Target, nucleoside diphosphate kinase from Equus: MANVERTFIAIKPDGVQRSLVGEIIKRFEQKGFRLVAMKLLQASEDLLKQHYVDLKDRPFFPGLVKYMHSGPIVAMVWEGLNVVKTGRVMLGETNPADSKPGTIRGDFCIQVGRNIIHGSDSVKSAEKEISLWFKPEELVDYKSCAFDWIYE

Starting minibinder, 76 residues: SPYDRRPGESHAEWIERLRERMMEESVEYIARTIIKKGQTLEQYEKLGKHEPAIDAMGMDEDELMRRVDRRLRALQ

Computed backbone of the complex, before any changes:
Amino acid sequence: MANVERTFIAIKPDGVQRSLVGEIIKRFEQKGFRLVAMKLLQASEDLLKQHYVDLKDRPFFPGLVKYMHSGPIVAMVWEGLNVVKTGRVMLGETNPADSKPGTIRGDFCIQVGRNIIHGSDSVKSAEKEISLWFKPEELVDYKSCAFDWIYE
Amino acid sequence: SPYDRRPGESHAEWIERLRERMMEESVEYIARTIIKKGQTLEQYEKLGKHEPAIDAMGMDEDELMRRVDRRLRALQ
Repeated sequence: MANVERTFIAIKPDGVQRSLVGEIIKRFEQKGFRLVAMKLLQASEDLLKQHYVDLKDRPFFPGLVKYMHSGPIVAMVWEGLNVVKTGRVMLGETNPADSKPGTIRGDFCIQVGRNIIHGSDSVKSAEKEISLWFKPEELVDYKSCAFDWIYE
Repeated sequence: SPYDRRPGESHAEWIERLRERMMEESVEYIARTIIKKGQTLEQYEKLGKHEPAIDAMGMDEDELMRRVDRRLRALQ
């Protein structure tokens, strides 16, 4: 069941505006993860308040919601073995200056305020985020023809 | 609201103002929390991770902590 683990990945407004959507998708596909769902959307403030509910008592919370509402986001669900942890490794460090070459932030970002992407920090967080951002019918159930070439 | 884009403000200007405001709010919150709990900045850093705030907001953690340290000195 570990190879059916899923993570939520969101390309933030800066990543979308910089036309990095295709490159980010390419990296997850080349790693061997299966795309389960994807949409481009203007996230509502209500959706963002729920996404960041653990931060609701922080003074920056209203600003964070406004920032993430300021432009379009690409929301995605990816599936595969250890995809939550591996996905975070592929993103790099929060501060691009600390991110290694080969990671998304290390390759495409310079400043921490423009770090382009979000990924779930745990399986539990991923399950919550997926159910929040996607209806069950938006998750696509298909078998990859490459499965036996990726997994032993 | 101080978070809304102002008349005549470009998107880039608005986003930078939001980010600076959020930094200032976070600095004040953290400094006041440290004082209330009777901690040092070092103790606070070991307990916590500001990762949700830093990651979500795209904050420079070193700059945030430098500003918190400066604010603590001003409050004490």

The site centers on a helical stretch of the target bearing F60, G63, L64, K66 and Y67, with nearby loops contributing R58, P59, T94, G113 and R114. The binder meets it mainly with helices 1 and 3 and its N-terminal loop. Nothing here is measured in a lab: the structures are predicted, and each effect is called from the prediction's score for the interface. Every trial mutates the parent sequence, meaning the best design so far.

## Trial 1: E25Y

E25Y is inferior to the starting design by the score. In helix 1, E25 rests against the target's P59. An aromatic ring can pair well with proline, but the tyrosine variant cannot be placed reliably on the target, so there are no contacts to explain the loss.

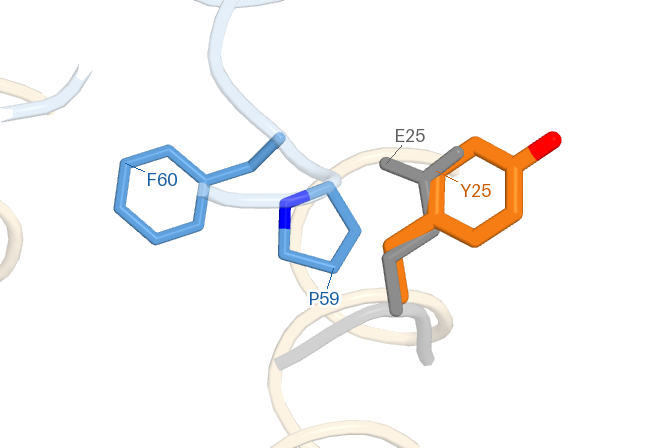
E25Y near target P59 and F60, with the old side chain in gray, the new one in orange and target residues in blue. Throughout, dashed lines are the polar contacts of just the one model drawn; only those that persist from model to model count as bonds in the text.

## Trial 2: P52E/M57N

P52E/M57N, both in helix 3, leaves predicted affinity about the same. E52 keeps the proline's contact with target L55 and adds a salt bridge to target R58, while N57 meets target F60 as methionine did. The new charge pair may offset a less hydrophobic contact, or neither may matter much. The parent sequence stays.

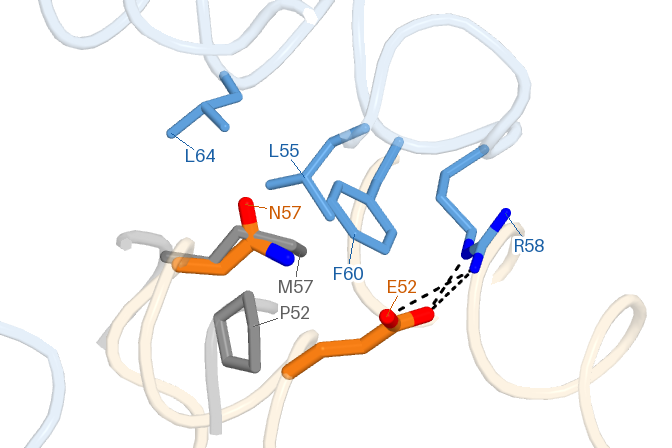
P52E/M57N with target L55, R58, F60 and L64.

## Trial 3: Y3A

Y3A is expected to reduce affinity. From the N-terminal loop, the tyrosine covers target P62, G63 and K66, and with alanine the binding pose becomes uncertain. A methyl group is probably too small to cover that patch.

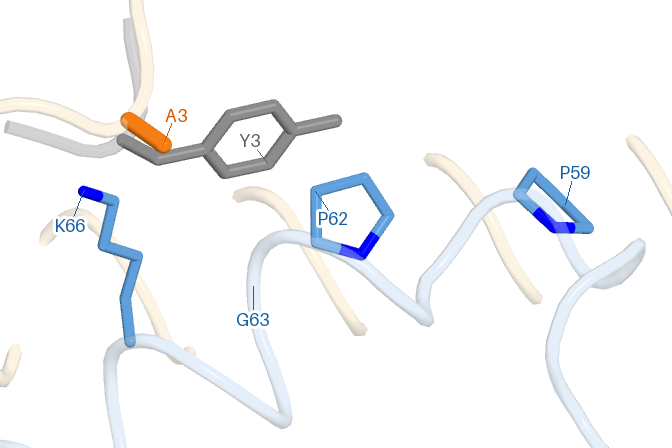
Y3A beside target P59, P62, G63 and K66.

## Trial 4: I30Q

The score is essentially unmoved by I30Q, which is not kept. In helix 1, I30 has no consistent contact with the target, and glutamine only grazes the target's R58. This position seems peripheral.

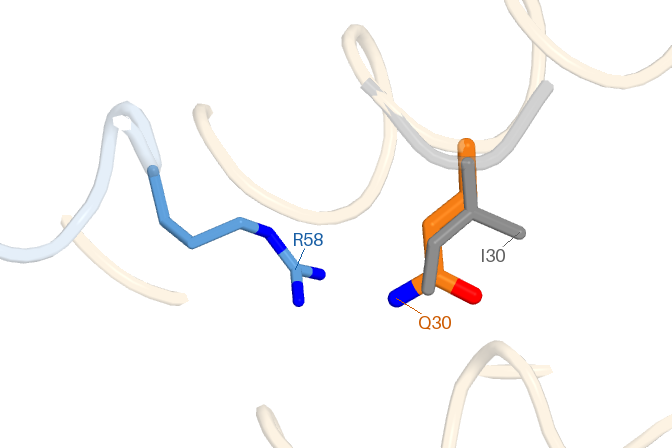
I30Q and target R58.

## Trial 5: H11W/S26E

H11W/S26E is superior by the score and becomes the parent sequence. Both helix 1 positions had made only glancing contact, H11 with target S70 and S26 with target F60. The larger W11 lies against target Y67 and R114 and hydrogen-bonds to S70. E26 leans on F60 and forms a salt bridge with target R58. Either could account for the gain, since each extends a side chain to partners it could not reach before.

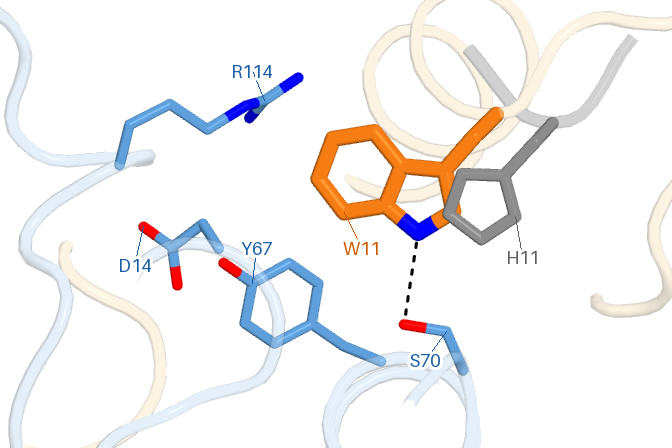
H11W with target D14, Y67, S70 and R114.

## Trial 6: I54L

I54L is expected to enhance affinity and is carried forward. The helix 3 residue just brushes target T94 in either form, so its own contacts do not explain the result. Elsewhere, binder D55 gains a salt bridge to target R88 and binder M22 reaches target L64, while a few other contacts disappear. Leucine, which favors helices more than isoleucine does, may subtly change how the binder sits.

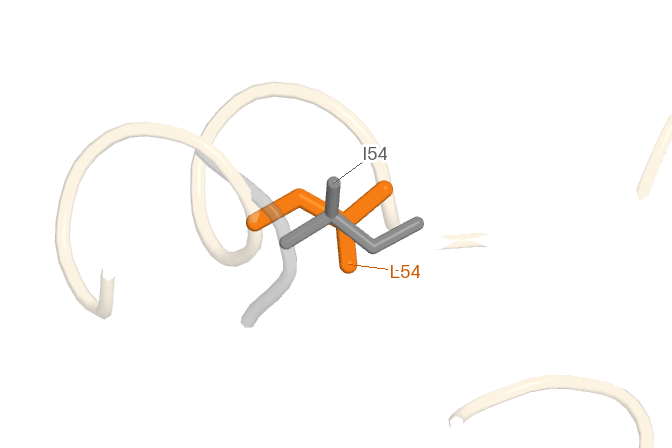
I54L, with no target residue near enough to be drawn.

## Trial 7: L18V/A53L

With L18V/A53L, the design is inferior by the score. L18 in helix 1 spans target G63, K66 and Y67, whereas the shorter valine reaches only G63. In helix 3, L53 contacts target F60 just as alanine did. Lost coverage at position 18 is a plausible cause, though the extra bulk at 53 may also count.

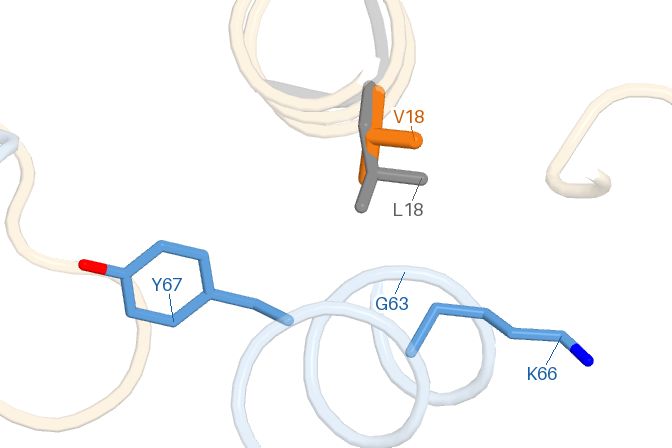
L18V against target G63, K66 and Y67.

## Trial 8: L18S/E26W

Predicted affinity falls with L18S/E26W. The small, polar S18 holds none of leucine's contacts steadily. W26 still meets target F60 but has no charge to pair with target R58. New contacts from helix 3 apparently cannot make up for the two losses in helix 1.

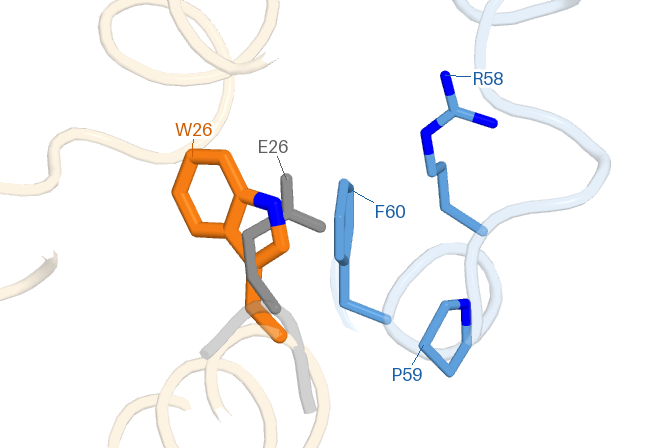
E26W with target R58, P59 and F60.

## Trial 9: M22I/E26H

M22I/E26H is inferior to the parent sequence by the score. The flexible M22, in helix 1, fits among target F60, G63 and L64; isoleucine, shorter and branched, misses L64. H26 retains the contact with F60 but gives up the salt bridge to target R58, even as binder Y29 gains a hydrogen bond there. Either loss could be responsible.

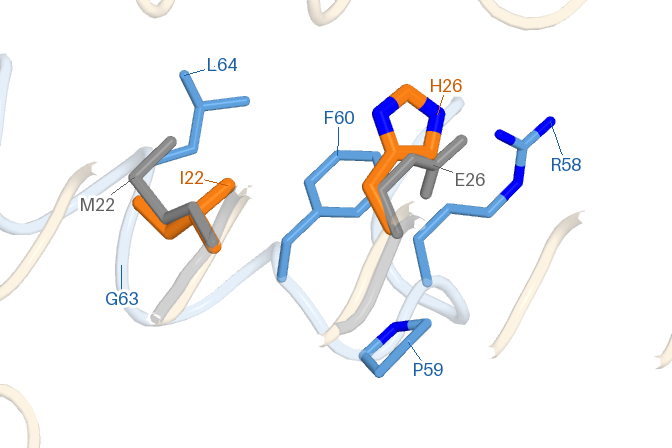
M22I/E26H among target R58, P59, F60, G63 and L64.

## Trial 10: Y3K

Y3K is expected to reduce affinity. Tyrosine lies over target P62 and G63, but lysine finds no lasting contact. Together with the alanine result, this suggests that length alone is not enough and the patch prefers a sizable, uncharged side chain.

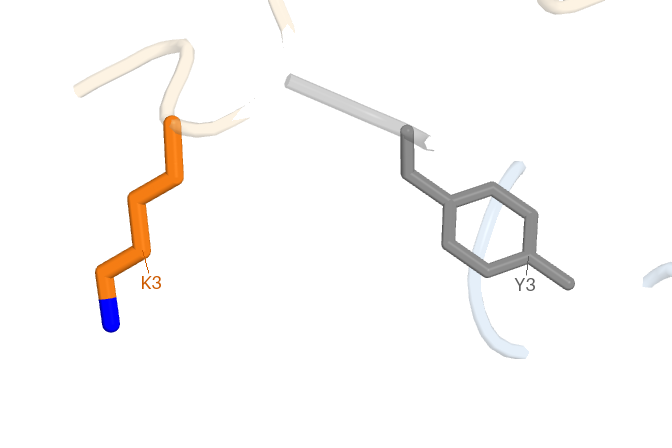
Y3K, with the old binder laid onto the new pose and no target residue close enough to be drawn.

## Trial 11: L18F/R19E

L18F/R19E is far inferior by the score. F18 keeps only target Y67 of leucine's three partners. Binder R19 had rested on target G113, close to the like-charged R114; E19 turns that repulsion into a salt bridge but leaves G113. Binder M22 also loses target L64, and binder A56 loses target Y52. The rigid ring may disturb the fit, or glutamate may suit this spot less well than its charge suggests.

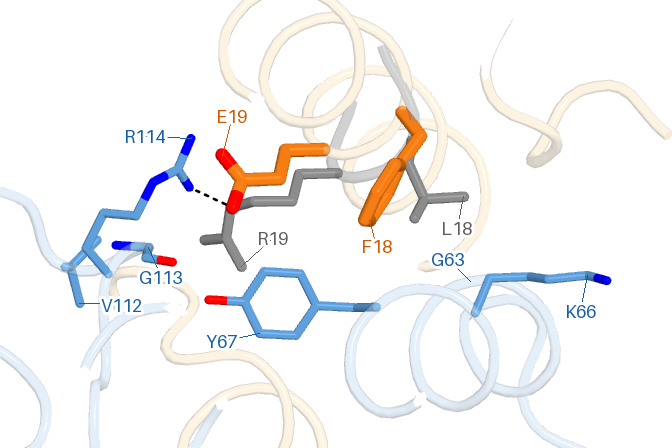
L18F/R19E facing target G63, K66, Y67, G113 and R114.

## Trial 12: I15L/L18Y

A large reduction in affinity is predicted for I15L/L18Y. In the parent sequence, both helix 1 residues press against target Y67, but the variant has no dependable pose to inspect. Both designs with an aromatic residue at 18 have fared very poorly, hinting at limited room, although each carries a second mutation.

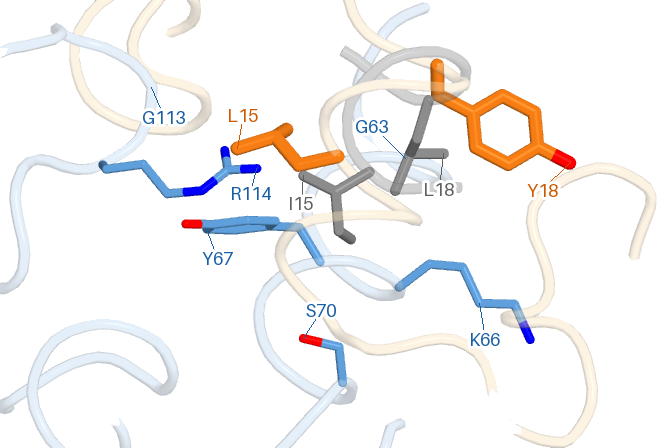
I15L/L18Y laid onto the earlier design's pose, near target G63, K66, Y67 and S70.

## Trial 13: Y3R/D60L

By the score, Y3R/D60L is greatly inferior, and its placement on the target is uncertain. Arginine replaces the ring that covered target P62 and G63, echoing the lysine trial. Binder D60, in a loop, had hydrogen-bonded to target N95 despite the like-charged D98 nearby. Leucine removes that repulsion but cannot make the side-chain bond, so both mutations may contribute.

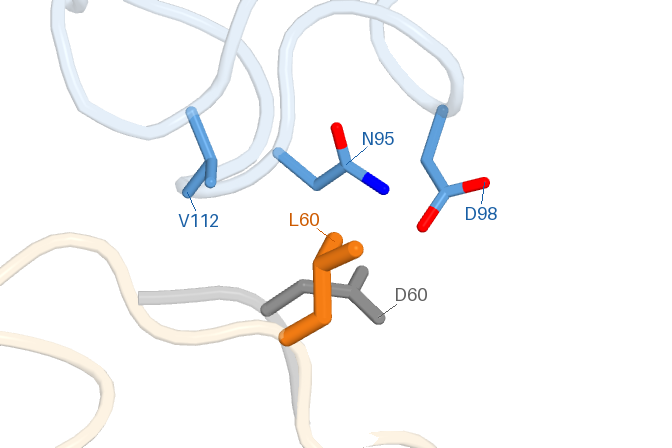
D60L near target N95, D98 and V112.

## Trial 14: A53L/D55G

A53L/D55G is expected to reduce affinity. L53 broadens alanine's contact with target F60 to include target L55 and R58. Binder D55, however, had a salt bridge to target R88 and a hydrogen bond to T94, and glycine only skims target K12 and T94. Losing those polar links, and perhaps loosening helix 3, could outweigh the added packing. A53L is not cleared either, as both designs containing it fall behind.

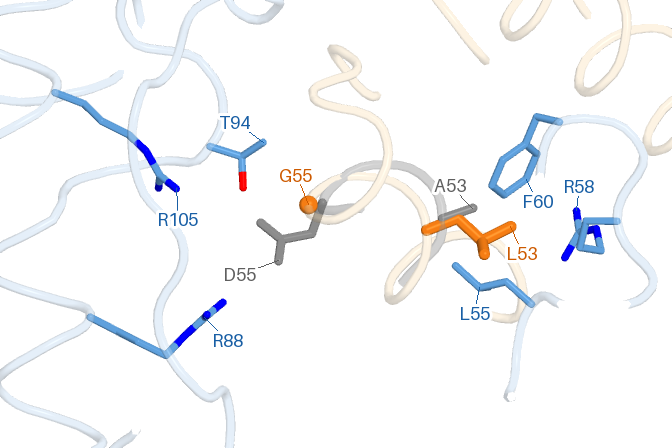
A53L/D55G with target L55, R58, F60, R88, T94 and R105.

## Trial 15: R19K/M57V

R19K/M57V is far superior by the score and becomes the parent sequence. K19 lies along target Y67 and hydrogen-bonds to the backbone of G113, without arginine's close approach to target R114. V57 preserves the contact with target F60 using a smaller side chain. Nearby, binder A56 reaches target L64, while binder D55 switches its salt bridge from target R88 to R105 and gains a backbone hydrogen bond to K12. Less repulsion and a snugger helix 3 are both plausible reasons, and the trial cannot separate them.

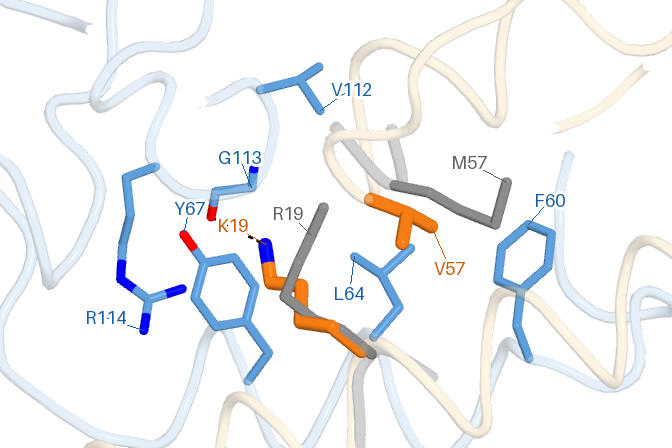
R19K/M57V with target F60, L64, Y67, G113 and R114.

## Trial 16: Y3L/D55E

Y3L/D55E is on a par with the parent sequence by the score and is not adopted. L3 keeps target P62 and trades G63 for K66, consistent with hydrophobic bulk mattering more than aromaticity. E55 pairs with target R88 instead of R105 and still contacts T94, though hydrogen bonds to T94 and N115 are lost. Each mutation preserves the general chemistry of its position, which may be why the pair is tolerated.

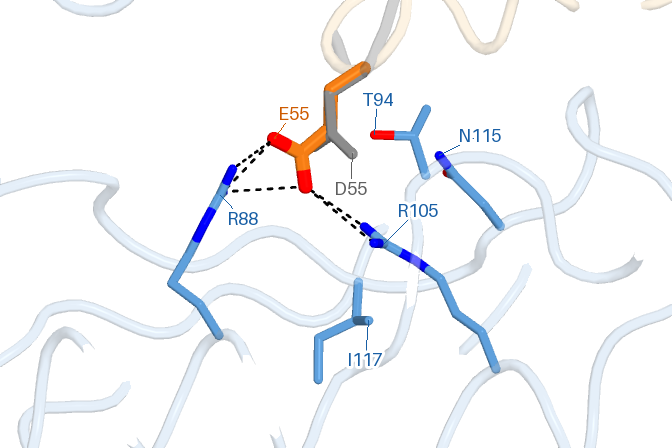
D55E among target R88, T94, R105, N115 and I117.

## Trial 17: M59F

M59F is expected to reduce affinity. This loop methionine lightly touches target T94 and V112, and phenylalanine makes similarly faint contact with target F60 and V112. Meanwhile, binder D55 loses its links to target K12 and R105, and binder D60 its hydrogen bond to N95. The ring appears to unsettle its polar neighbors while adding little packing.

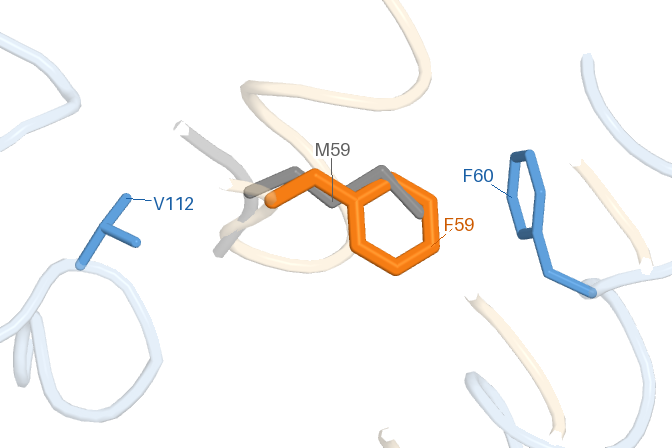
M59F beside target F60 and V112.

## The resulting design

The best design, from trial 15, carries H11W/R19K/S26E/I54L/M57V. It is far superior to the start by the score, and its interface is predicted with confidence.

Final sequence: SPYDRRPGESWAEWIERLKERMMEEEVEYIARTIIKKGQTLEQYEKLGKHEPALDAVGMDEDELMRRVDRRLRALQ

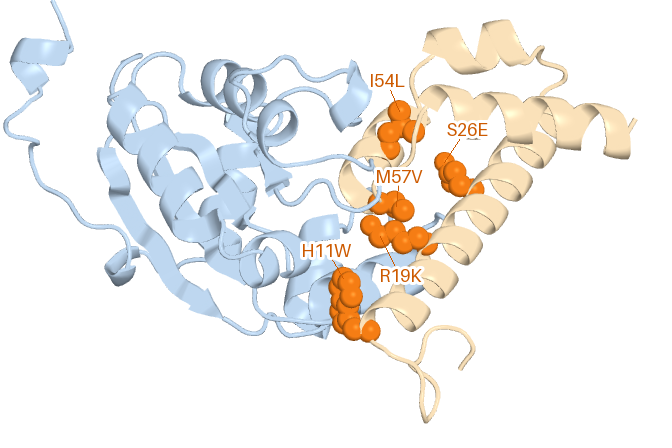
The final complex, with the target in pale blue, the binder in pale orange and side chains that differ from the start as orange spheres.

## What this target wants

The predictions favor medium-sized hydrophobic side chains over the target's F60, G63, L64 and Y67, supplied by binder I15, L18 and M22, with compact A53, A56 and V57 alongside. Binder position 3 seems to need tyrosine or leucine over target P62, and W11 reaches target S70 and R114.

Around that core, the favored designs have acids at binder positions 26 and 55, facing target R58 and R105 or R88. They also have lysine at 19 for the target's G113 backbone, aspartate at 60 for target N95, and leucine at 54, whose benefit looks indirect.

The predictions argue against alanine or a positive charge at binder position 3 and against tyrosine at 25 or phenylalanine at 59. Smaller or aromatic residues at 18, and loss of the acid at 26 or 55, also look unfavorable, though that evidence comes only from paired mutations.